# Interface chemistry of a minibinder against a DUF4174 protein

The target was a DUF4174 domain-containing protein from Halomonadaceae, possibly represented by a single domain.

Target sequence: MARHLIPRVLMATLLALGVLMENAHATDDPANPLVTDRGMFRPLILVTPSIDNADYMRMREALQKHREEFDDRRMVLYSIEGGNGHRAGRPMTRFETRALLEALEVDPQGPMQVILVGFDGGKKMQLEGYVDPRQVFDIIDKMPIRRSEQRESTQRESRR

The site combined target loops bearing Arg38 to Met40, Arg74 and Phe119 with a helical stretch from Pro144 to Arg156. A 63-residue minibinder faced it with its second and third helices.

Starting binder: MTEKEEKELESLLEFFEENPPTGEKGKEAFLKLRRLKPKSDSLPPERKERLRRIFERVIKHFG

Modelled complex:
Amino acid sequence: MARHLIPRVLMATLLALGVLMENAHATDDPANPLVTDRGMFRPLILVTPSIDNADYMRMREALQKHREEFDDRRMVLYSIEGGNGHRAGRPMTRFETRALLEALEVDPQGPMQVILVGFDGGKKMQLEGYVDPRQVFDIIDKMPIRRSEQRESTQRESRR
Amino acid sequence: MTEKEEKELESLLEFFEENPPTGEKGKEAFLKLRRLKPKSDSLPPERKERLRRIFERVIKHFG
């Protein structure tokens, strides 16, 4: 009976797979659209149990008023409404939505959340309820790469 | 992706393989790499993987 050899080999293999799976856990799940956003966009994620939530409606209105400032910072809007996800106004699949919520560890039926994710895929801000978009912009403007982005954009425009 | 853009991409990948992604030169190189990355879908698989590895390493530095 080779009980200990087989379990030890399987346990070592499972530990290695577990380590790889842990490293590729919810944040690296290919269904999670935040994985593709890394380095390209700064996601702002709104999670609300209902589209009729007062803070949510207020947040959507405020973001629209600051559209140019939002886009200038390479932000992208996620809206998870009653568990139904949208990215930049386009529907997400249920697999994408689940993967995103698992990565952020957010309950879609809980109080409204506003979450900022940086270029590195790290959560930079998480607050409940309404958040003034200018507060979000201030967080982004303190990031090391932000000044270089502004200079690059200004240099391209001033040449024309 | 044009031939000029492929040459620029190769130069940027070599830069990050030889230098840490630090300082103003690192930031400028990253912004150029970011501009080219969406055009990379047509590249051979090996070059796409090289770009992916470098890009993922570099973005962790710039937050």

All structures and binding outcomes described here came from computation, not experiment. Each trial made one replacement in the parent, the best design up to that point.

## The binder's contacts with the target loops

The first trial changed binder phenylalanine 55 to valine in helix 3, where the ring lay against target Gly39 and Met40. Once this replacement was made, the predicted interaction was undermined. No reliable pose emerged, perhaps because valine was too short to cover the loop.

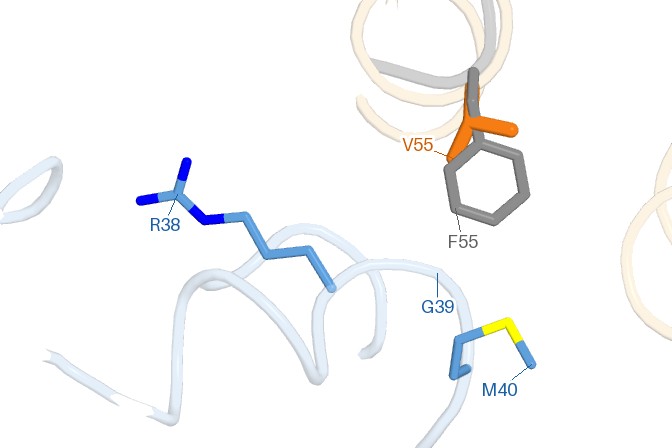
Phenylalanine 55 to valine near target Arg38, Gly39 and Met40, with the old side chain gray, the new one orange and target residues blue. The close-ups each come from a single predicted structure, whose polar contacts are dashed; the text goes by what most predictions agree on, which may be fewer bonds.

Glycine 63 to tyrosine altered the binder's terminal residue, which shared a backbone hydrogen bond with target Phe119. Judged against the parent, it diminished predicted binding. Tyr63 touched target Asp120 and Pro144, and its backbone bonded to Ile145 instead. Binder Phe30 and Arg34 gained contacts with target Gly39 and Phe119, respectively, but binder Lys27 lost its hydrogen bond to Pro144. The rearrangement apparently cost more than it returned.

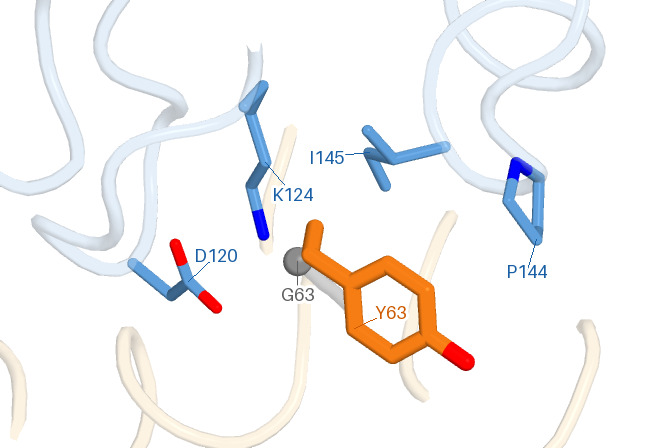
Glycine 63 to tyrosine near target Asp120, Lys124, Pro144 and Ile145.

In helix 2, arginine 34 to tyrosine replaced a residue that touched target Met40 and the like-charged Arg74 and formed a salt bridge with Glu149. According to the model, binding decreased sharply. The complex could not be placed with confidence, plausibly reflecting the lost charge pair.

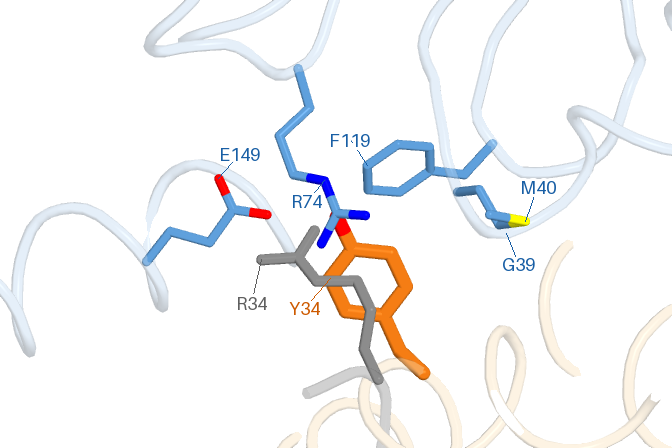
Arginine 34 to tyrosine near target Met40, Arg74 and Glu149.

Phenylalanine 55 to threonine revisited the contact with target Gly39 and Met40. It rendered the binder far less sticky in the prediction. The pose was uncertain; a side chain both small and polar probably suited this surface even less than valine.

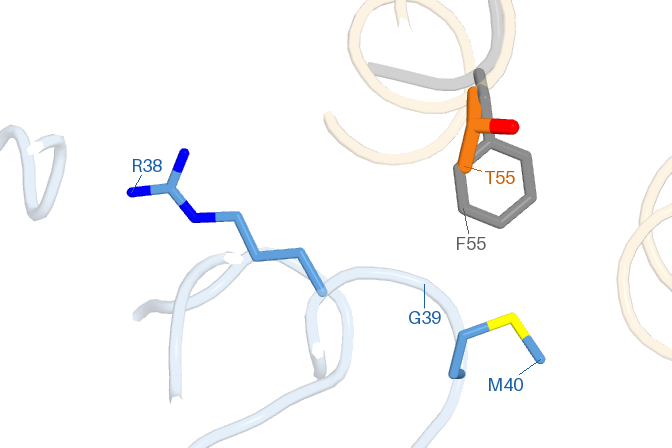
Phenylalanine 55 to threonine near target Arg38, Gly39 and Met40.

Phenylalanine 55 to methionine exchanged the ring on target Gly39 and Met40 for a flexible, nonpolar chain. With this change, the modelled interaction weakened. Again no dependable pose resulted, suggesting that hydrophobicity alone was insufficient. The starting design remained the parent.

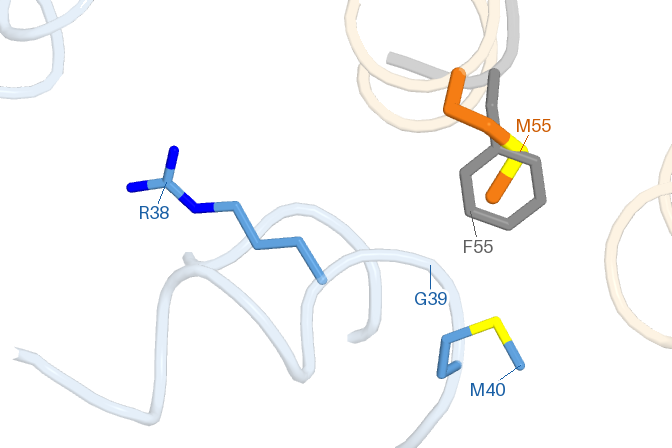
Phenylalanine 55 to methionine near target Arg38, Gly39 and Met40.

## The target helix and neighbouring loops

Lysine 27 to arginine changed a helix 2 residue that rested on target Pro144, Ile145 and Ser148 and hydrogen-bonded to the Pro144 backbone. Compared with the parent, it improved predicted binding and was carried forward. Arg27 kept all three neighbours but bonded to Ser148 instead, perhaps helped by its longer, forked side chain. Binder Phe30 gained contact with target Gly39, while binder Leu31 lost target Glu152.

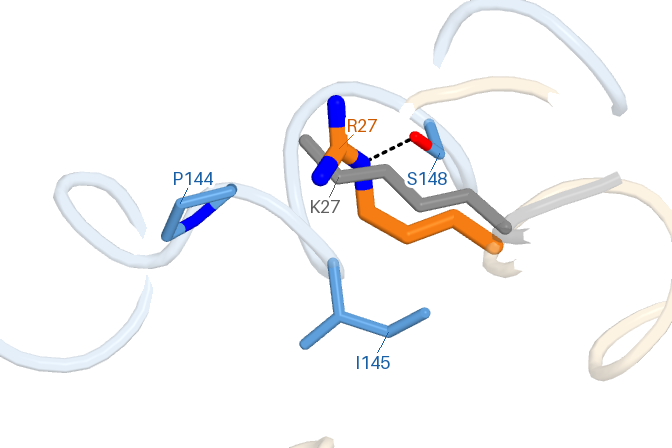
Lysine 27 to arginine near target Pro144, Ile145 and Ser148.

Isoleucine 59 to arginine introduced a charge where helix 3 met target Arg38 and Gly39. The model indicated a large decrease in binding. No trustworthy pose was found; lost nonpolar packing and repulsion from target Arg38 were both possible causes.

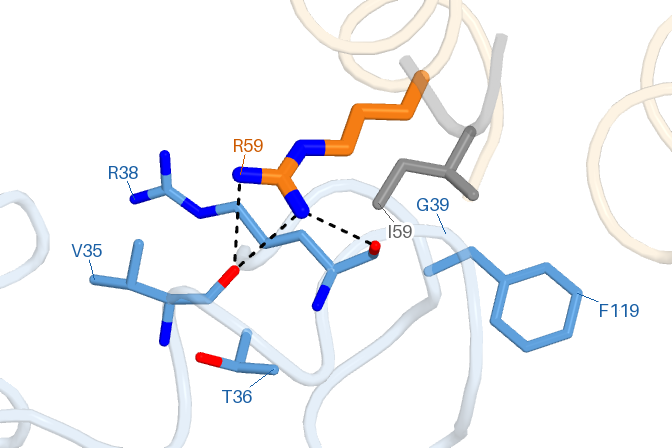
Isoleucine 59 to arginine near target Arg38, Gly39 and Phe119.

Phenylalanine 55 to tryptophan enlarged the ring over target Gly39 and Met40. The binder was predicted to be stickier and became the parent. Trp55 retained both contacts and added a hydrogen bond to the backbone of target Arg38. Together with the valine, threonine and methionine results, this suggested a preference for a broad aromatic face, which can lie close against glycine, with the indole NH offering an extra anchor.

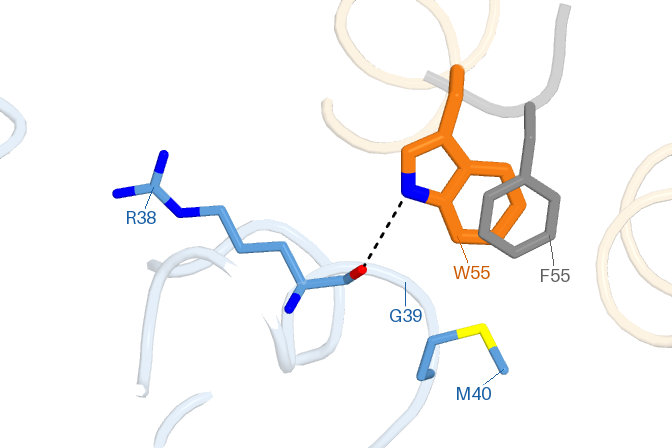
Phenylalanine 55 to tryptophan near target Arg38, Gly39 and Met40.

Arginine 34 to leucine put a nonpolar residue at the contact with target Met40, Arg74 and Glu149. Once it was made, the computed interaction was severely undermined. The binder had no reliable placement. Like tyrosine, leucine could offer packing but no salt bridge, a likely reason for both results.

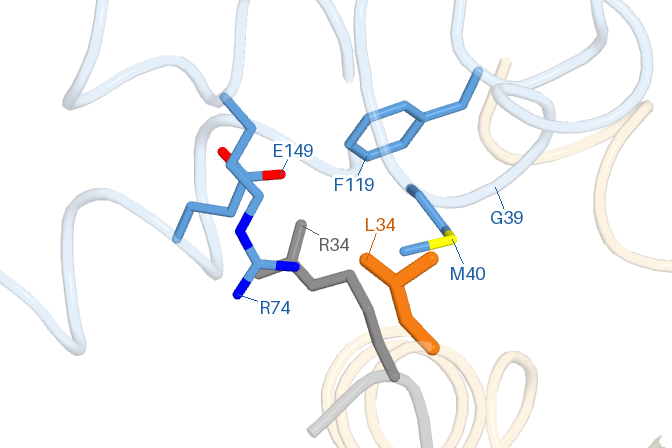
Arginine 34 to leucine near target Met40, Arg74 and Glu149.

## The polar margins

Glutamate 56 to glutamine neutralized a helix 3 residue with no persistent target contact. Judged against the parent, predicted binding was essentially unchanged, and the replacement was not kept. Gln56 also made no lasting contact, which probably explained the indifference.

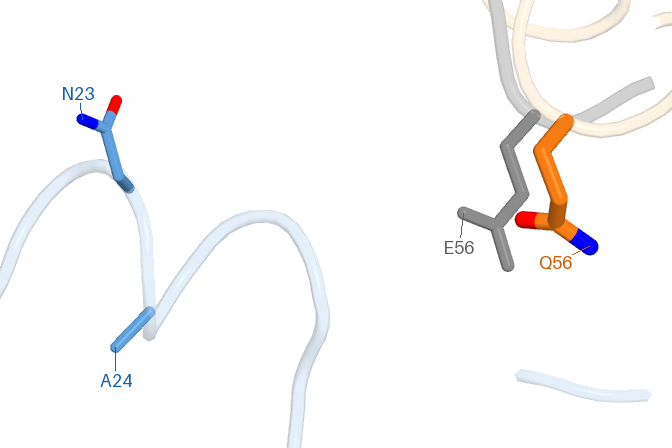
Glutamate 56 to glutamine, shown with target Asn23 and Ala24.

Glutamate 28 to glutamine made the same exchange in helix 2, also at a residue without a steady partner. According to the model, binding increased, and this variant became the parent. Gln28 hydrogen-bonded to the backbone of target Ser148, and binder Leu31 regained target Glu152. An amide can donate a hydrogen bond where a carboxylate cannot, and removing negative charge near Glu152 may also have helped.

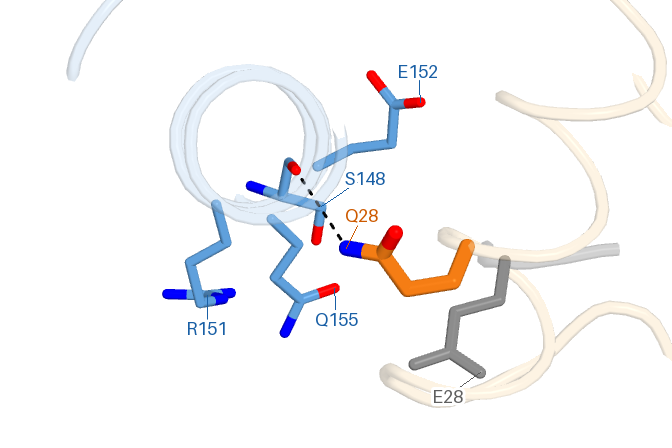
Glutamate 28 to glutamine near target Ser148, Arg151, Glu152 and Gln155.

## The nonpolar patch around target Ile145

Phenylalanine 62 to asparagine replaced a helix 3 ring that leaned on target Ile145. It left the modelled binder much less sticky. No convincing pose remained, consistent with a small polar amide being a poor partner for isoleucine.

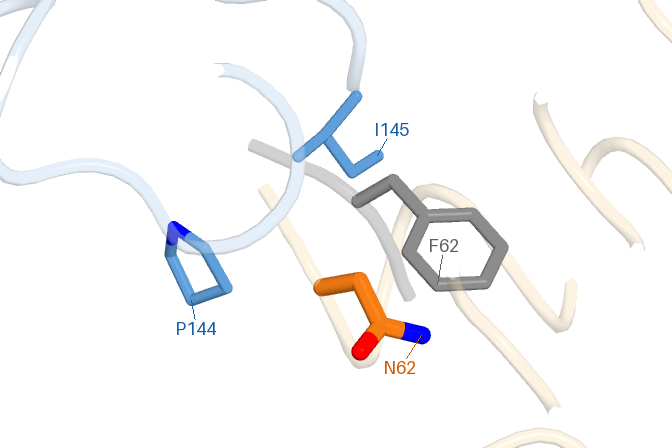
Phenylalanine 62 to asparagine near target Pro144 and Ile145.

Phenylalanine 30 to threonine changed the helix 2 residue spanning target Gly39 and Ile145. After this replacement, the predicted interaction was greatly weakened. Thr30 made no stable target contact, and binder Trp55 lost its bond to target Arg38. Binder Arg34 and Phe62 both reached target Phe119, and Phe62 also met Gly39, but this apparently did not make up for the missing ring.

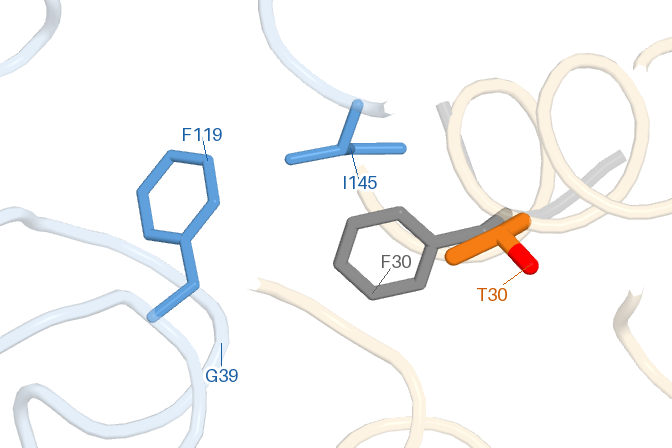
Phenylalanine 30 to threonine near target Gly39, Phe119 and Ile145.

Phenylalanine 62 to leucine made the contact with target Ile145 aliphatic. Relative to the parent, it improved computed binding and was retained. Leu62 touched both target Phe119 and Ile145, although binder Phe30 no longer reached Ile145. Leucine resembles asparagine in shape, so the contrast suggested that this position needed a nonpolar side chain but not a ring.

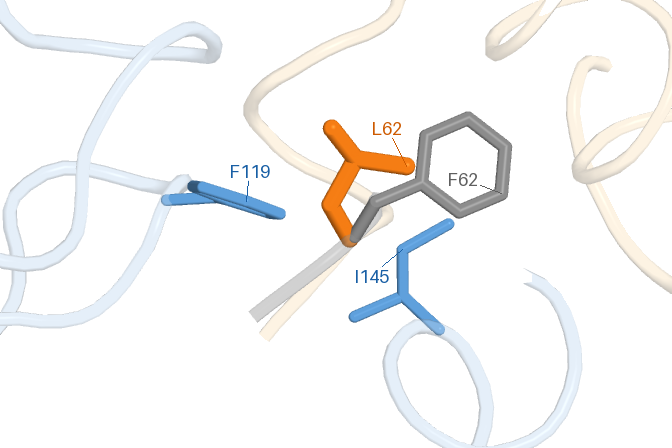
Phenylalanine 62 to leucine near target Phe119 and Ile145.

## Helix 2 and the end of helix 3

Glutamine 28 to asparagine shortened a side chain that bonded to the target Ser148 backbone and by now also lay against Glu152. The model indicated decreased binding. Asn28 only grazed Ser148. Binder Glu24 lost its hydrogen bond to that serine, binder Arg27 its packing against it, and binder Leu31 its contact with target Glu152. The amide seemed to need glutamine's reach.

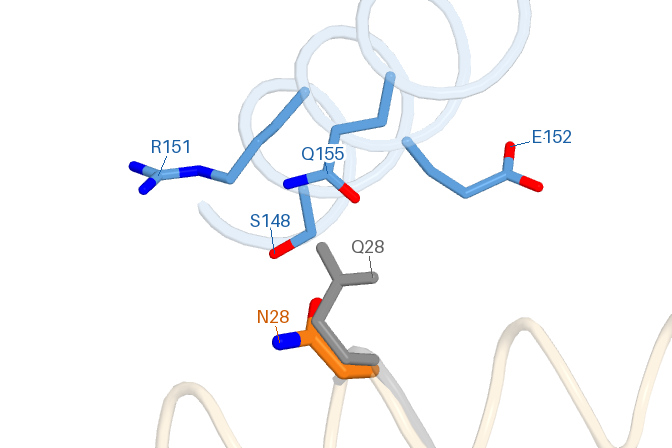
Glutamine 28 to asparagine near target Ser148, Arg151, Glu152 and Gln155.

Arginine 34 to glutamate reversed the charge facing target Met40, Arg74 and Glu149. The binder was predicted to be far less sticky. No secure pose was obtained, but repulsion in place of the Glu149 salt bridge was a plausible cause, which nearby Arg74 did not appear to offset.

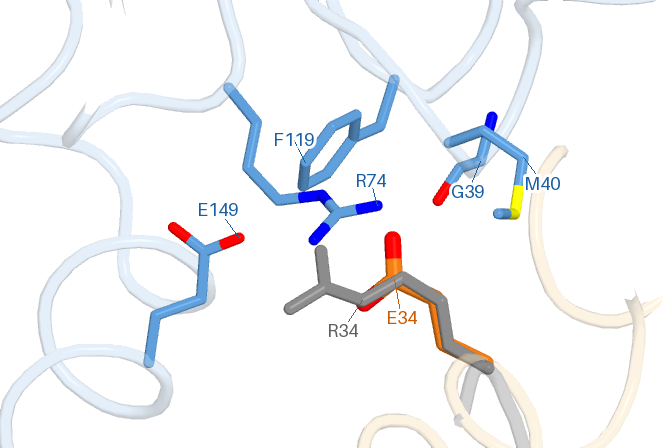
Arginine 34 to glutamate, overlaid on the parent's pose, near target Met40, Arg74 and Glu149.

Leucine 62 to proline altered the contact with target Phe119 and Ile145. Once it was made, the predicted interaction was badly undermined. The pose was unresolved. Proline lacks a backbone NH and may have distorted the end of helix 3, besides giving up leucine's packing.

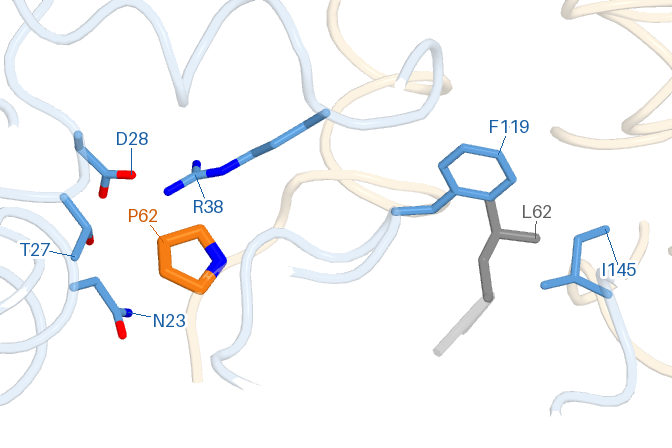
Leucine 62 to proline, overlaid on the parent's pose, near target Arg38, Phe119 and Ile145.

## The interface as a whole

The best design combined lysine 27 to arginine, glutamate 28 to glutamine, phenylalanine 55 to tryptophan and phenylalanine 62 to leucine. Its interface was modelled with confidence, and its predicted binding was far better than that of the starting design.

Final binder: MTEKEEKELESLLEFFEENPPTGEKGRQAFLKLRRLKPKSDSLPPERKERLRRIWERVIKHLG

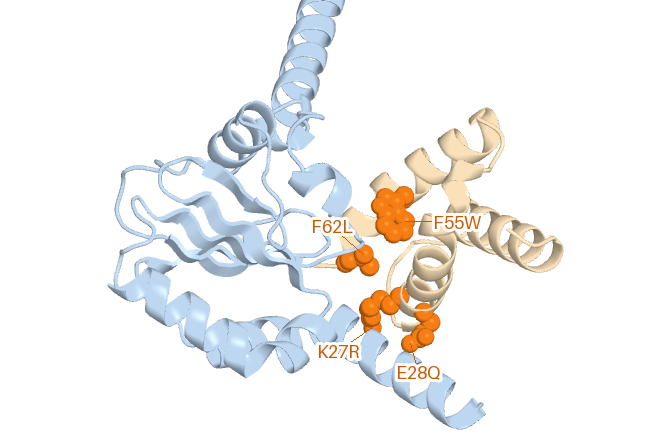
The final complex, with the target pale blue, the binder pale orange and the replaced side chains as orange spheres.

Against target Gly39, Met40, Phe119 and Ile145, the predictions favored nonpolar binder residues: phenylalanine at 30, isoleucine at 59, leucine at 62 and, at 55, a large aromatic able to donate a hydrogen bond. Along the target helix they favored long polar side chains, with binder Arg27 and Gln28 bonding to target Ser148 and binder Arg34 pairing with target Glu149. Binder Glu24 and Arg35 formed further salt bridges with target Arg151 and Glu152, respectively, although neither was tested.

The predictions disfavored small polar residues at binder positions 30, 55 and 62, nonaromatic residues at 55, and every attempt to remove the positive charge at 34. They also argued against an acid or a shorter amide at 28, arginine at 59, proline at 62 and tyrosine in place of the terminal glycine.